# Substitutions in a minibinder against an ACT domain-containing protein

The target is an ACT domain-containing protein from Chloroflexota.

Target sequence: MTATRRCLPEWTRRAPLQLRLLAPEFAVCRLDQHAAIPGWATAGPFYAITRTGRELSIVCPAEQVPQEVHCQRGWRCLEVDGPLDFSLIGVLASLTAPLAQAGVSVFALSTYDTDYLMVQISNLDRAITALAAAGHMVHPE

Starting binder: MKYKVVSVHKMKDEDGDEYYAILLREIKTGVYDAVMLDNDPIEWINSVAPDGEVTAEQLDALRAAQ

The predicted pose of the binder on its target:
């Protein structure tokens, strides 16, 4: 039971996680892959910056993003209580599977300590409902 | 224990079967919870929770009636 597990029927009954709803509205921004990281991208309680060979992707509080920036606003963030051990299996899936079942699109981010789930404000209540129905606890900030 | 009724959602389980869920928020802590039901709870909510609030006892009775 502890070393290796058979998938799916047993895995659909996962151990509950604790999540916290972060206060800010967030934006997901796209800049050119060669752009300098703007000063507004690194302010606030949470941000994530990813540069690839195709884009500079910035997640940060929406209020600090200039109006002309190519972005999608209206995201809220659910932080998984961590730290999560790297050896844990299925943590992100245990969250994203009920969200997918509920028809909720998610933008997921992982850090050294934990996972973050971004959901659109229009889907927030449905997302929290799906997570709670799956047995997870969601706390206000 | 008292809860604010936040919303009601029609949902599907893993097998594709429909169910209803009431999203709740505990008044003292703000922690979210949900109650899963076979039947649409809207008439029950309107009857029992006209102020948008329910007790744990009322929720237990609703679950038992399913």
């Amino acid at each position: 039971m502890t070393a290796t597990r058979r998938c799916l029927p047993e895995w659909t009954r996962r151990a509950p996680l604790q999540l916290r709803l972060l206060a800010p509205e967030f934006a997901v921004c796209r800049l050119d892959q060669h752009a300098a990281i703007p000063g507004w991208a690194t302010a606030g309680p949470f941000y994530a910056i990813t540069r690839t060979g195709r884009e500079l992707s910035i997640v940060c509080p929406a209020e600090q993003v200039p109006q002309e920036v190519h972005c999608q606003r209206g995201w809220r963030c659910l932080e998984v209580d961590g730290p999560l051990d790297f050896s844990l299996i299925g943590v992100l899936a245990s969250l994203t599977a009920p969200l997918a079942q509920a028809g909720v699109s998610v933008f997921a981010l992982s850090t050294y300590d934990t996972d973050y789930l971004m959901v659109q404000i229009s889907n927030l209540d449905r997302a929290i409902t799906a997570l709670a129905a799956a047995g997870h606890m969601v706390h206000p900030e | 224990m008292k809860y604010k009724v936040v919303s009601v959602h029609k949902m599907k389980d893993e097998d594709g079967d429909e169910y209803y869920a009431i999203l709740l928020r505990e008044i003292k802590t703000g922690v979210y919870d949900a109650v899963m039901l076979d039947n649409d709870p809207i008439e029950w909510i309107n009857s029992v929770a006209p102020d948008g609030e329910v007790t744990a006892e009322q929720l237990d009775a609703l679950r038992a009636a399913q």

All structures and outcomes here come from comparing predicted interfaces, and none is measured.

## Step 1: asparagine in place of Lys12, serine in place of Ala21, alanine in place of Leu23, glutamate in place of Ala34

The binder's Leu23 and Ala34 rest on a target helix, at Asp125, Ile128, Thr129 and Ala132. Lys12 and Ala21 only graze the target. Which should bind more strongly, this variant or the starting design?

The starting design, by a wide predicted margin. The variant has no reliable pose. Shrinking Leu23 may leave a cavity, while Glu34 would bring charge against a nonpolar patch.

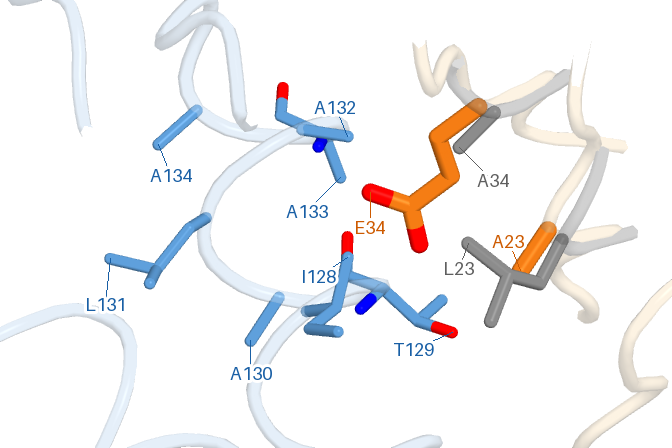
Ala23 and Glu34, overlaid on the earlier pose near the target's Ile128, Thr129 and Ala132, with old side chains gray, new ones orange and target residues blue. Dashes in these pictures mark polar contacts in a single prediction; the text follows the consensus of the predictions, so the two can differ.

## Step 2: asparagine in place of His9, aspartate in place of Met11, lysine in place of Asp13, threonine in place of Tyr32

The binder's His9 and Met11 lie along the same target helix, and Asp13 makes a backbone hydrogen bond to the target's Gln101. Tyr32 covers the target's Ile128 and Val138, pairing backbones with the latter. How does predicted affinity change?

It falls sharply, and the binder cannot be placed with confidence. Three packing side chains shrink together, probably sacrificing too much buried surface.

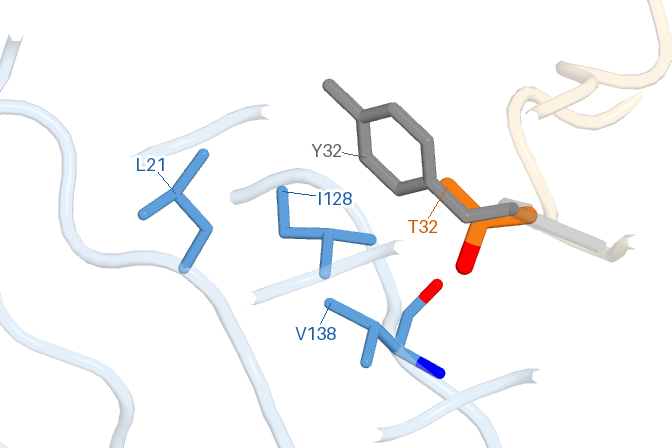
Threonine in place of Tyr32, overlaid on the earlier pose beside the target's Leu21, Ile128 and Val138.

## Step 3: alanine in place of His9, methionine in place of Ala21

The binder's His9 sits against the target's Asp125, Arg126 and Thr129, and Ala21 brushes Thr129. Does this pair give better affinity?

No, predicted affinity is far poorer. No convincing complex emerges. Alanine may uncover the polar patch beneath the histidine ring, or methionine may crowd the helix.

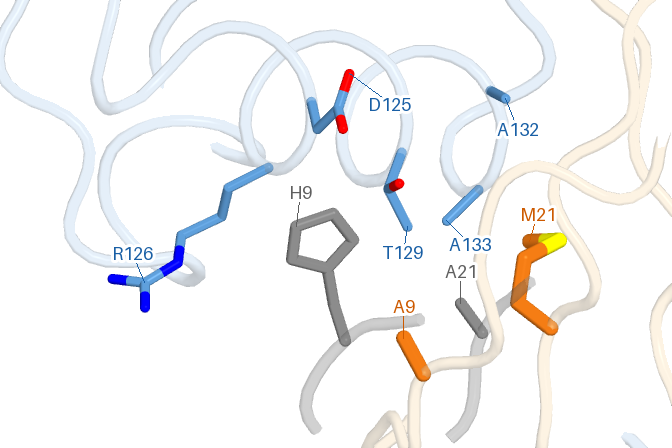
Ala9 and Met21 near the target's Asp125, Arg126 and Thr129.

## Step 4: tyrosine in place of Met11, glutamate in place of Lys12

The binder's Met11 packs against the target's Thr129 and Ala130, while Lys12 skims Gln101. What would happen to binding?

It would probably weaken greatly. Tyr11 trades the target's Ala130 for Ala102, Glu12 takes over Asp13's backbone bond to Gln101, and Ala34 gains the target's Ala133. These contacts hardly explain the loss, though a rigid ring may fit this site poorly.

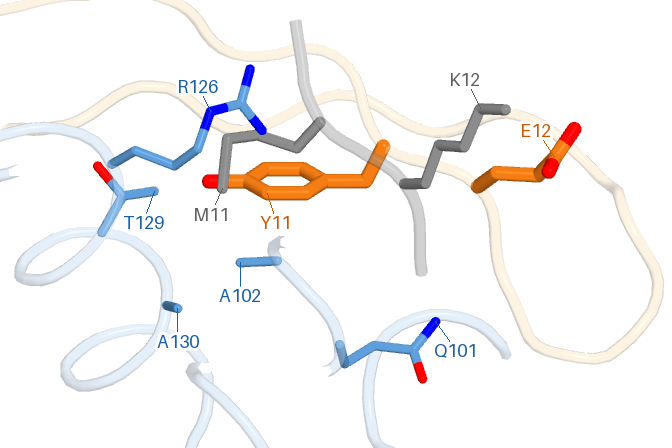
Tyr11 and Glu12 near the target's Gln101, Ala102 and Thr129.

## Step 5: alanine in place of Asp33, lysine in place of Asn46

The binder's Asp33 scarcely reaches the target's Ala132, and helical Asn46 makes no lasting target contact. Which ranks higher, the variant or the starting design?

The variant is predicted to bind more strongly, so both substitutions carry forward. Neither adds a contact itself, although the binder's Val31 shifts from the target's His139 to Met137. Removing a charge from the interface's edge might make burial easier, but the pair is not tested separately.

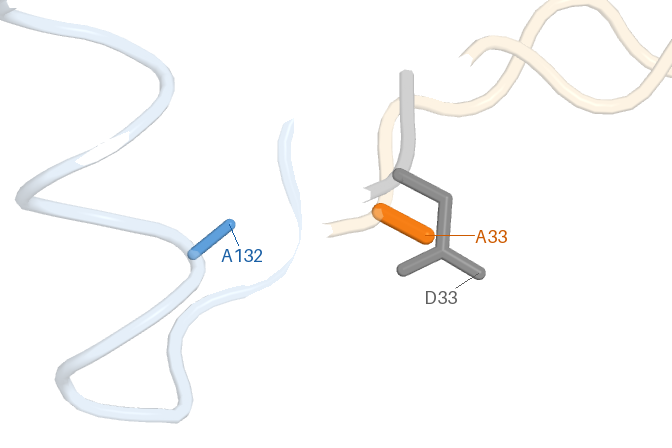
Alanine in place of Asp33 beside the target's Ala132.

## Step 6: serine in place of Asp13, serine in place of Ala21, threonine in place of Asp38, leucine in place of Ala64

The binder's Asp13 has its backbone bond to the target's Gln101. Ala21 and Ala64 lightly touch the target's Thr129 and Thr2, respectively, and Asp38 has no steady partner. What happens to predicted affinity?

It drops steeply. Ser13 keeps the bond, but Ala34 loses the target's Ala132 and Leu64 makes no stable contact. Such modest changes leave the drop largely unexplained.

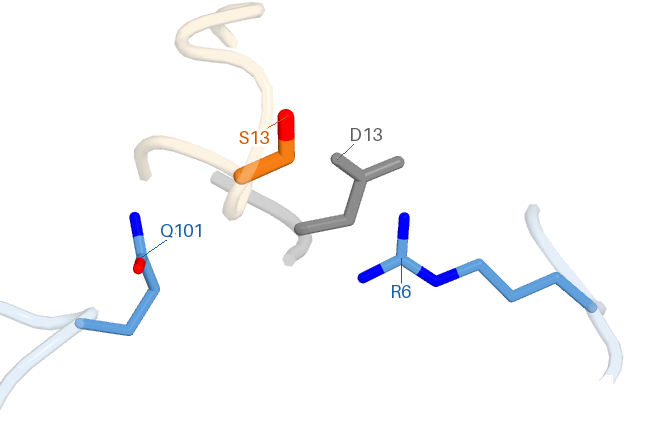
Serine in place of Asp13 near the target's Arg6 and Gln101.

## Step 7: leucine in place of Met11, tryptophan in place of Tyr20, proline in place of Met36, threonine in place of Ile42

The binder's Met11 covers the target's Thr129 and Ala130, and loop residue Met36 covers Ala133. Tyr20 and Ile42 make no persistent target contact. Does this set improve on the best design so far?

Yes, predicted affinity is better, and all four are kept. Leu11 spans the target's Ala102, Arg126 and Thr129. Pro36 leaves the target's Ala133, which Tyr19 and Ala34 now cover, and Val31 loses Met137. Compact, branched leucine may fit the site well, though the credit belongs to the set.

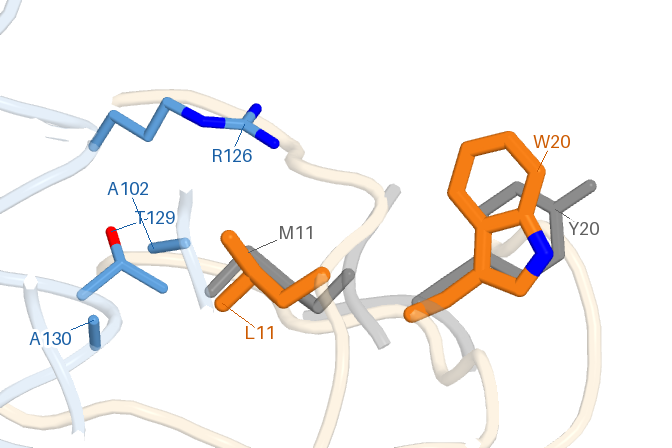
Leu11 and Trp20, with the target's Ala102, Arg126, Thr129 and Ala130.

## Step 8: arginine in place of Lys12, glutamate in place of Asp13, glutamine in place of Glu14, methionine in place of Leu23

Binder residues 12 to 14 now just skim the target's Gln101, while Leu23 packs on Asp125, Ile128 and Thr129. How would binding respond?

It would likely be much weaker. Glu13 forms a salt bridge with the target's Arg6, Gln14 bonds to Gln101, Tyr32 reaches His139, and Met23 keeps leucine's partners. However, Leu11 loses the target's Thr129 and Tyr19 loses Ala133. Gains at the rim apparently cannot repay looser packing on the helix.

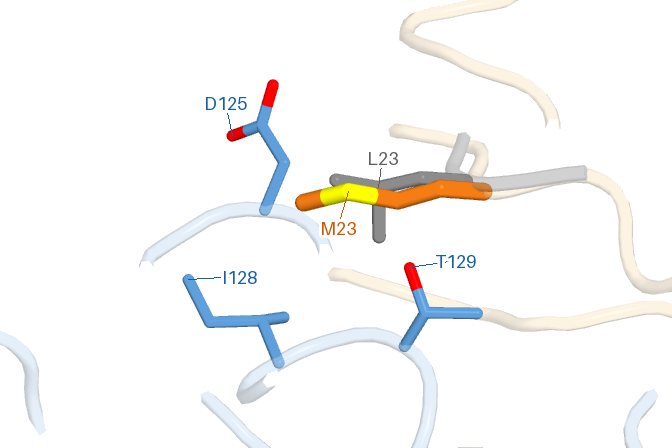
Methionine in place of Leu23 against the target's Asp125, Ile128 and Thr129.

## Step 9: asparagine in place of His9, tyrosine in place of Leu11, histidine in place of Tyr19, valine in place of Gly30

The binder's His9, Leu11 and Tyr19 line the target helix from Asp125 to Ala133, and Gly30 grazes the target's Pro140. Is the variant or the best design so far stronger?

The best design so far, by a large computed margin. The variant finds no dependable pose, perhaps because three helix contacts are disturbed at once.

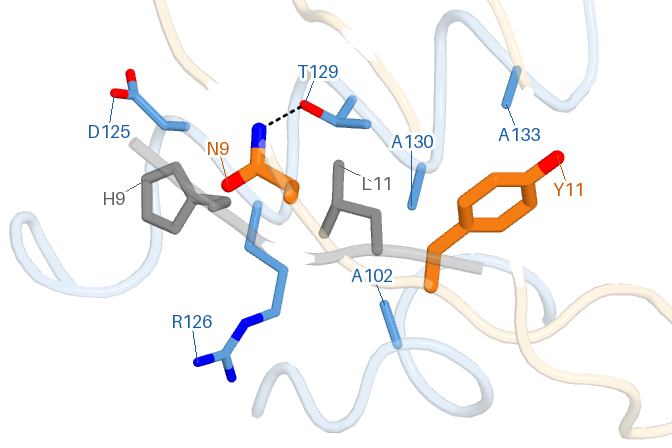
Asn9 and Tyr11 near the target's Ala102, Asp125, Arg126 and Thr129.

## Step 10: aspartate in place of Glu26, tyrosine in place of Arg63

Neither the binder's strand residue Glu26 nor its helical Arg63 steadily touches the target. How does predicted affinity move?

It holds about steady, and the pair is not adopted. Tyr63 packs against the target's Arg5 and Arg6 and hydrogen-bonds to the Arg6 backbone. Contacts with this possibly mobile end of the target may be worth little.

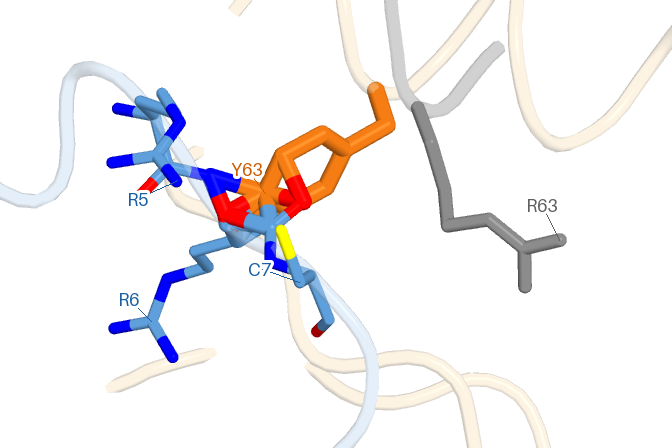
Tyrosine in place of Arg63 beside the target's Arg5, Arg6 and Cys7.

## Step 11: threonine in place of Lys12, methionine in place of Leu23, leucine in place of Tyr32, leucine in place of Ala33

The binder's Leu23 and Tyr32 both pack on the target's Ile128, while Lys12 and Ala33 barely meet the target. Is affinity better with these substitutions?

No, it is predicted to be much poorer, with no trustworthy pose. The replacements around the target's Ile128 are hydrophobic, which suggests that shape matters there too.

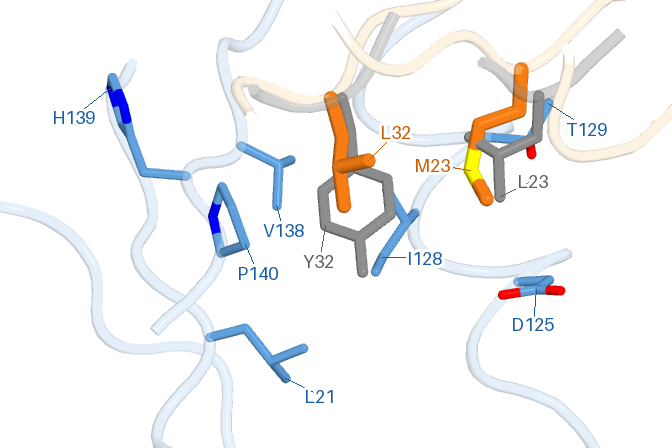
Leu32 and Met23 near the target's Ile128, Thr129 and Val138.

## Step 12: asparagine in place of Val35, tyrosine in place of Arg63

The binder's Val35, in a loop, and Arg63 both lack a consistent target partner. What would replacing them do to binding?

It would likely improve, and both substitutions are retained. Neither new residue holds a target contact. Leu11 adds the target's Ala130 and Pro36 settles on Ala133, while Ala34 loses Ala132 and Ala133. Since Tyr63 brings no gain in step 10, Asn35 may be helping by reshaping the loop, but it is never tested alone.

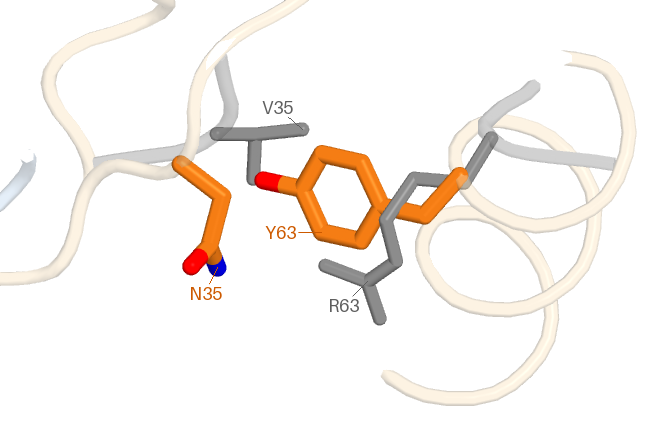
Tyr63 and Asn35, with no target residue close enough to draw.

## Step 13: alanine in place of Thr29, leucine in place of Tyr32

The binder's Thr29 brushes the target's Pro140, and Tyr32 still covers Ile128 and Val138. Which binds more strongly, the variant or the best design so far?

The best design so far is predicted to be far stronger. The variant's placement is uncertain. Losing the broad aromatic face is the likelier cause, since Thr29 contributes so little contact.

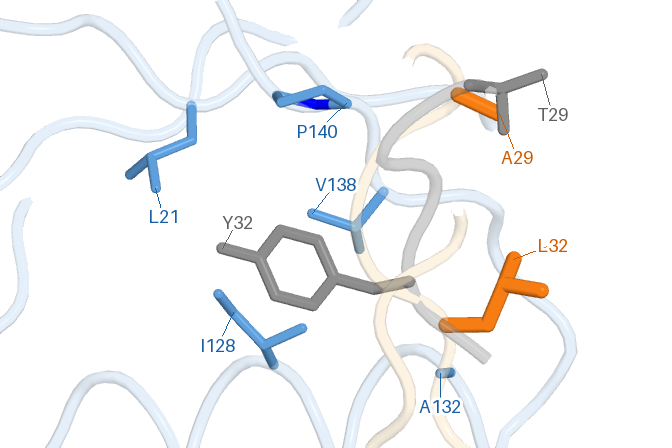
Leu32 and Ala29, overlaid on the earlier pose near the target's Ile128, Val138 and Pro140.

## Step 14: arginine in place of Lys10, isoleucine in place of Glu14, serine in place of Tyr32, lysine in place of Pro36

The binder's Lys10 and Glu14 make backbone hydrogen bonds to the target's Arg126 and Gln101, respectively. Tyr32 pairs with the target's Val138, and Pro36 rests on Ala133. Which way does predicted affinity go?

It falls. Ser32 preserves the backbone pairing, so the pose can survive without the ring, but its packing disappears. Both other hydrogen bonds go, and Lys36 hardly touches the target's Ala133. Ile14's new packing on the target's Leu8, Ala97, Pro98 and Gln101 seems insufficient compensation.

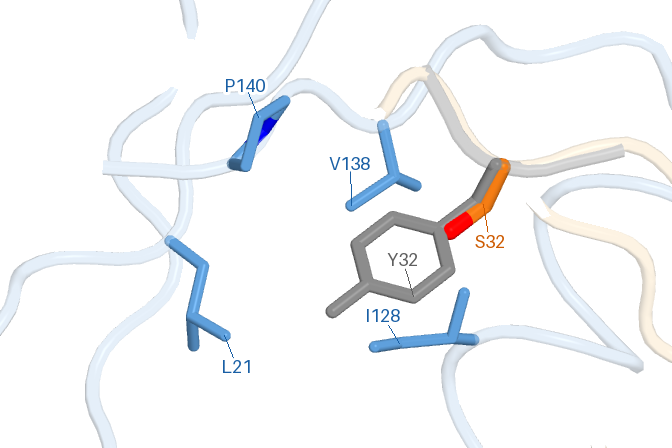
Serine in place of Tyr32 near the target's Leu21, Ile128 and Val138.

## Step 15: asparagine in place of Asp15, methionine in place of Ala21, tyrosine in place of Leu23, leucine in place of Ala33

The binder's Leu23 packs on the target's Asp125, Ile128 and Thr129. Ala21 and Ala33 skim that helix, and Asp15 has no steady contact. Does this variant have better affinity?

No, its computed affinity is far poorer. The binder docks differently: Met21 meets the target's Met137, and Tyr23 packs on Ile128, Ala132 and Val138, bonding to the Val138 backbone. Three enlarged side chains probably cannot fit the original arrangement.

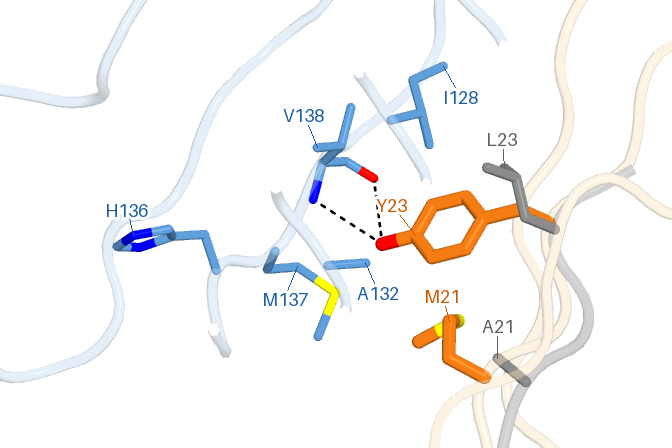
Tyr23 and Met21 near the target's Ile128, Met137 and Val138, with the old binder overlaid on the new pose.

## Step 16: alanine in place of Ser7, asparagine in place of Lys12, glutamine in place of Glu14, phenylalanine in place of Tyr19

The binder's Ser7 grazes the target's Asp125, Lys12 and Glu14 meet Gln101, and Tyr19 packs on Ala133. What would become of binding?

It would probably weaken. Gln14 keeps the backbone bond and adds the target's Pro9, Phe19 keeps Ala133, and His9 gains a hydrogen bond to Thr129. Only Pro36's contact with the target's Ala133 is lost, so the contacts offer no clear explanation.

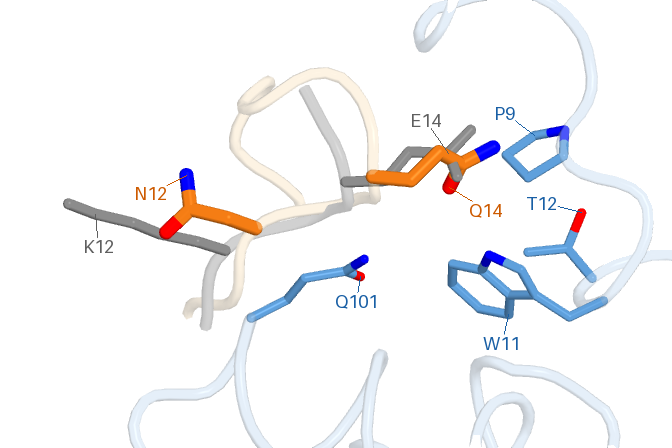
Gln14 and Asn12 near the target's Pro9, Trp11 and Gln101.

## The final design

The best design overall combines steps 5, 7 and 12. It has a confidently modelled interface and is predicted to bind far better than the starting design.

Final binder: MKYKVVSVHKLKDEDGDEYWAILLREIKTGVYAANPLDNDPTEWIKSVAPDGEVTAEQLDALYAAQ

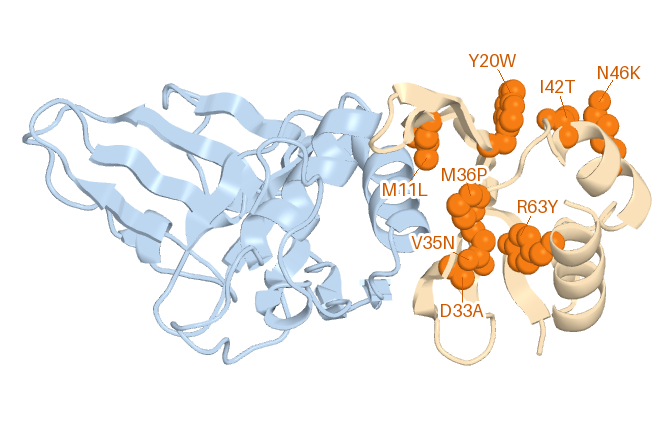
The final complex, with the target pale blue, the binder pale orange and side chains that differ from the start as orange spheres.

## What the predictions favor

The predictions favor a binder sheet lying closely against the target's helix from Asp125 to Ala133. Substitutions always come in groups, so preferences at single positions remain inferences.

On the binder, histidine suits position 9, over the helix's polar end. Medium-sized aliphatic side chains suit positions 11 and 23, with leucine at both in the best design. Tyrosine at 32 covers the target's Ile128 and pairs backbones with Val138. Small alanines at 21 and 34 leave room for the helix, while Tyr19 and Pro36 cover the target's Ala133. Backbone hydrogen bonds from Lys10 and Glu14 to the target's Arg126 and Gln101 complete the interface.

The predictions argue against shrinking the binder's His9 or Tyr32, putting tyrosine at 11, replacing Ala21 or Leu23, and trading helix packing for extra contacts at the rim.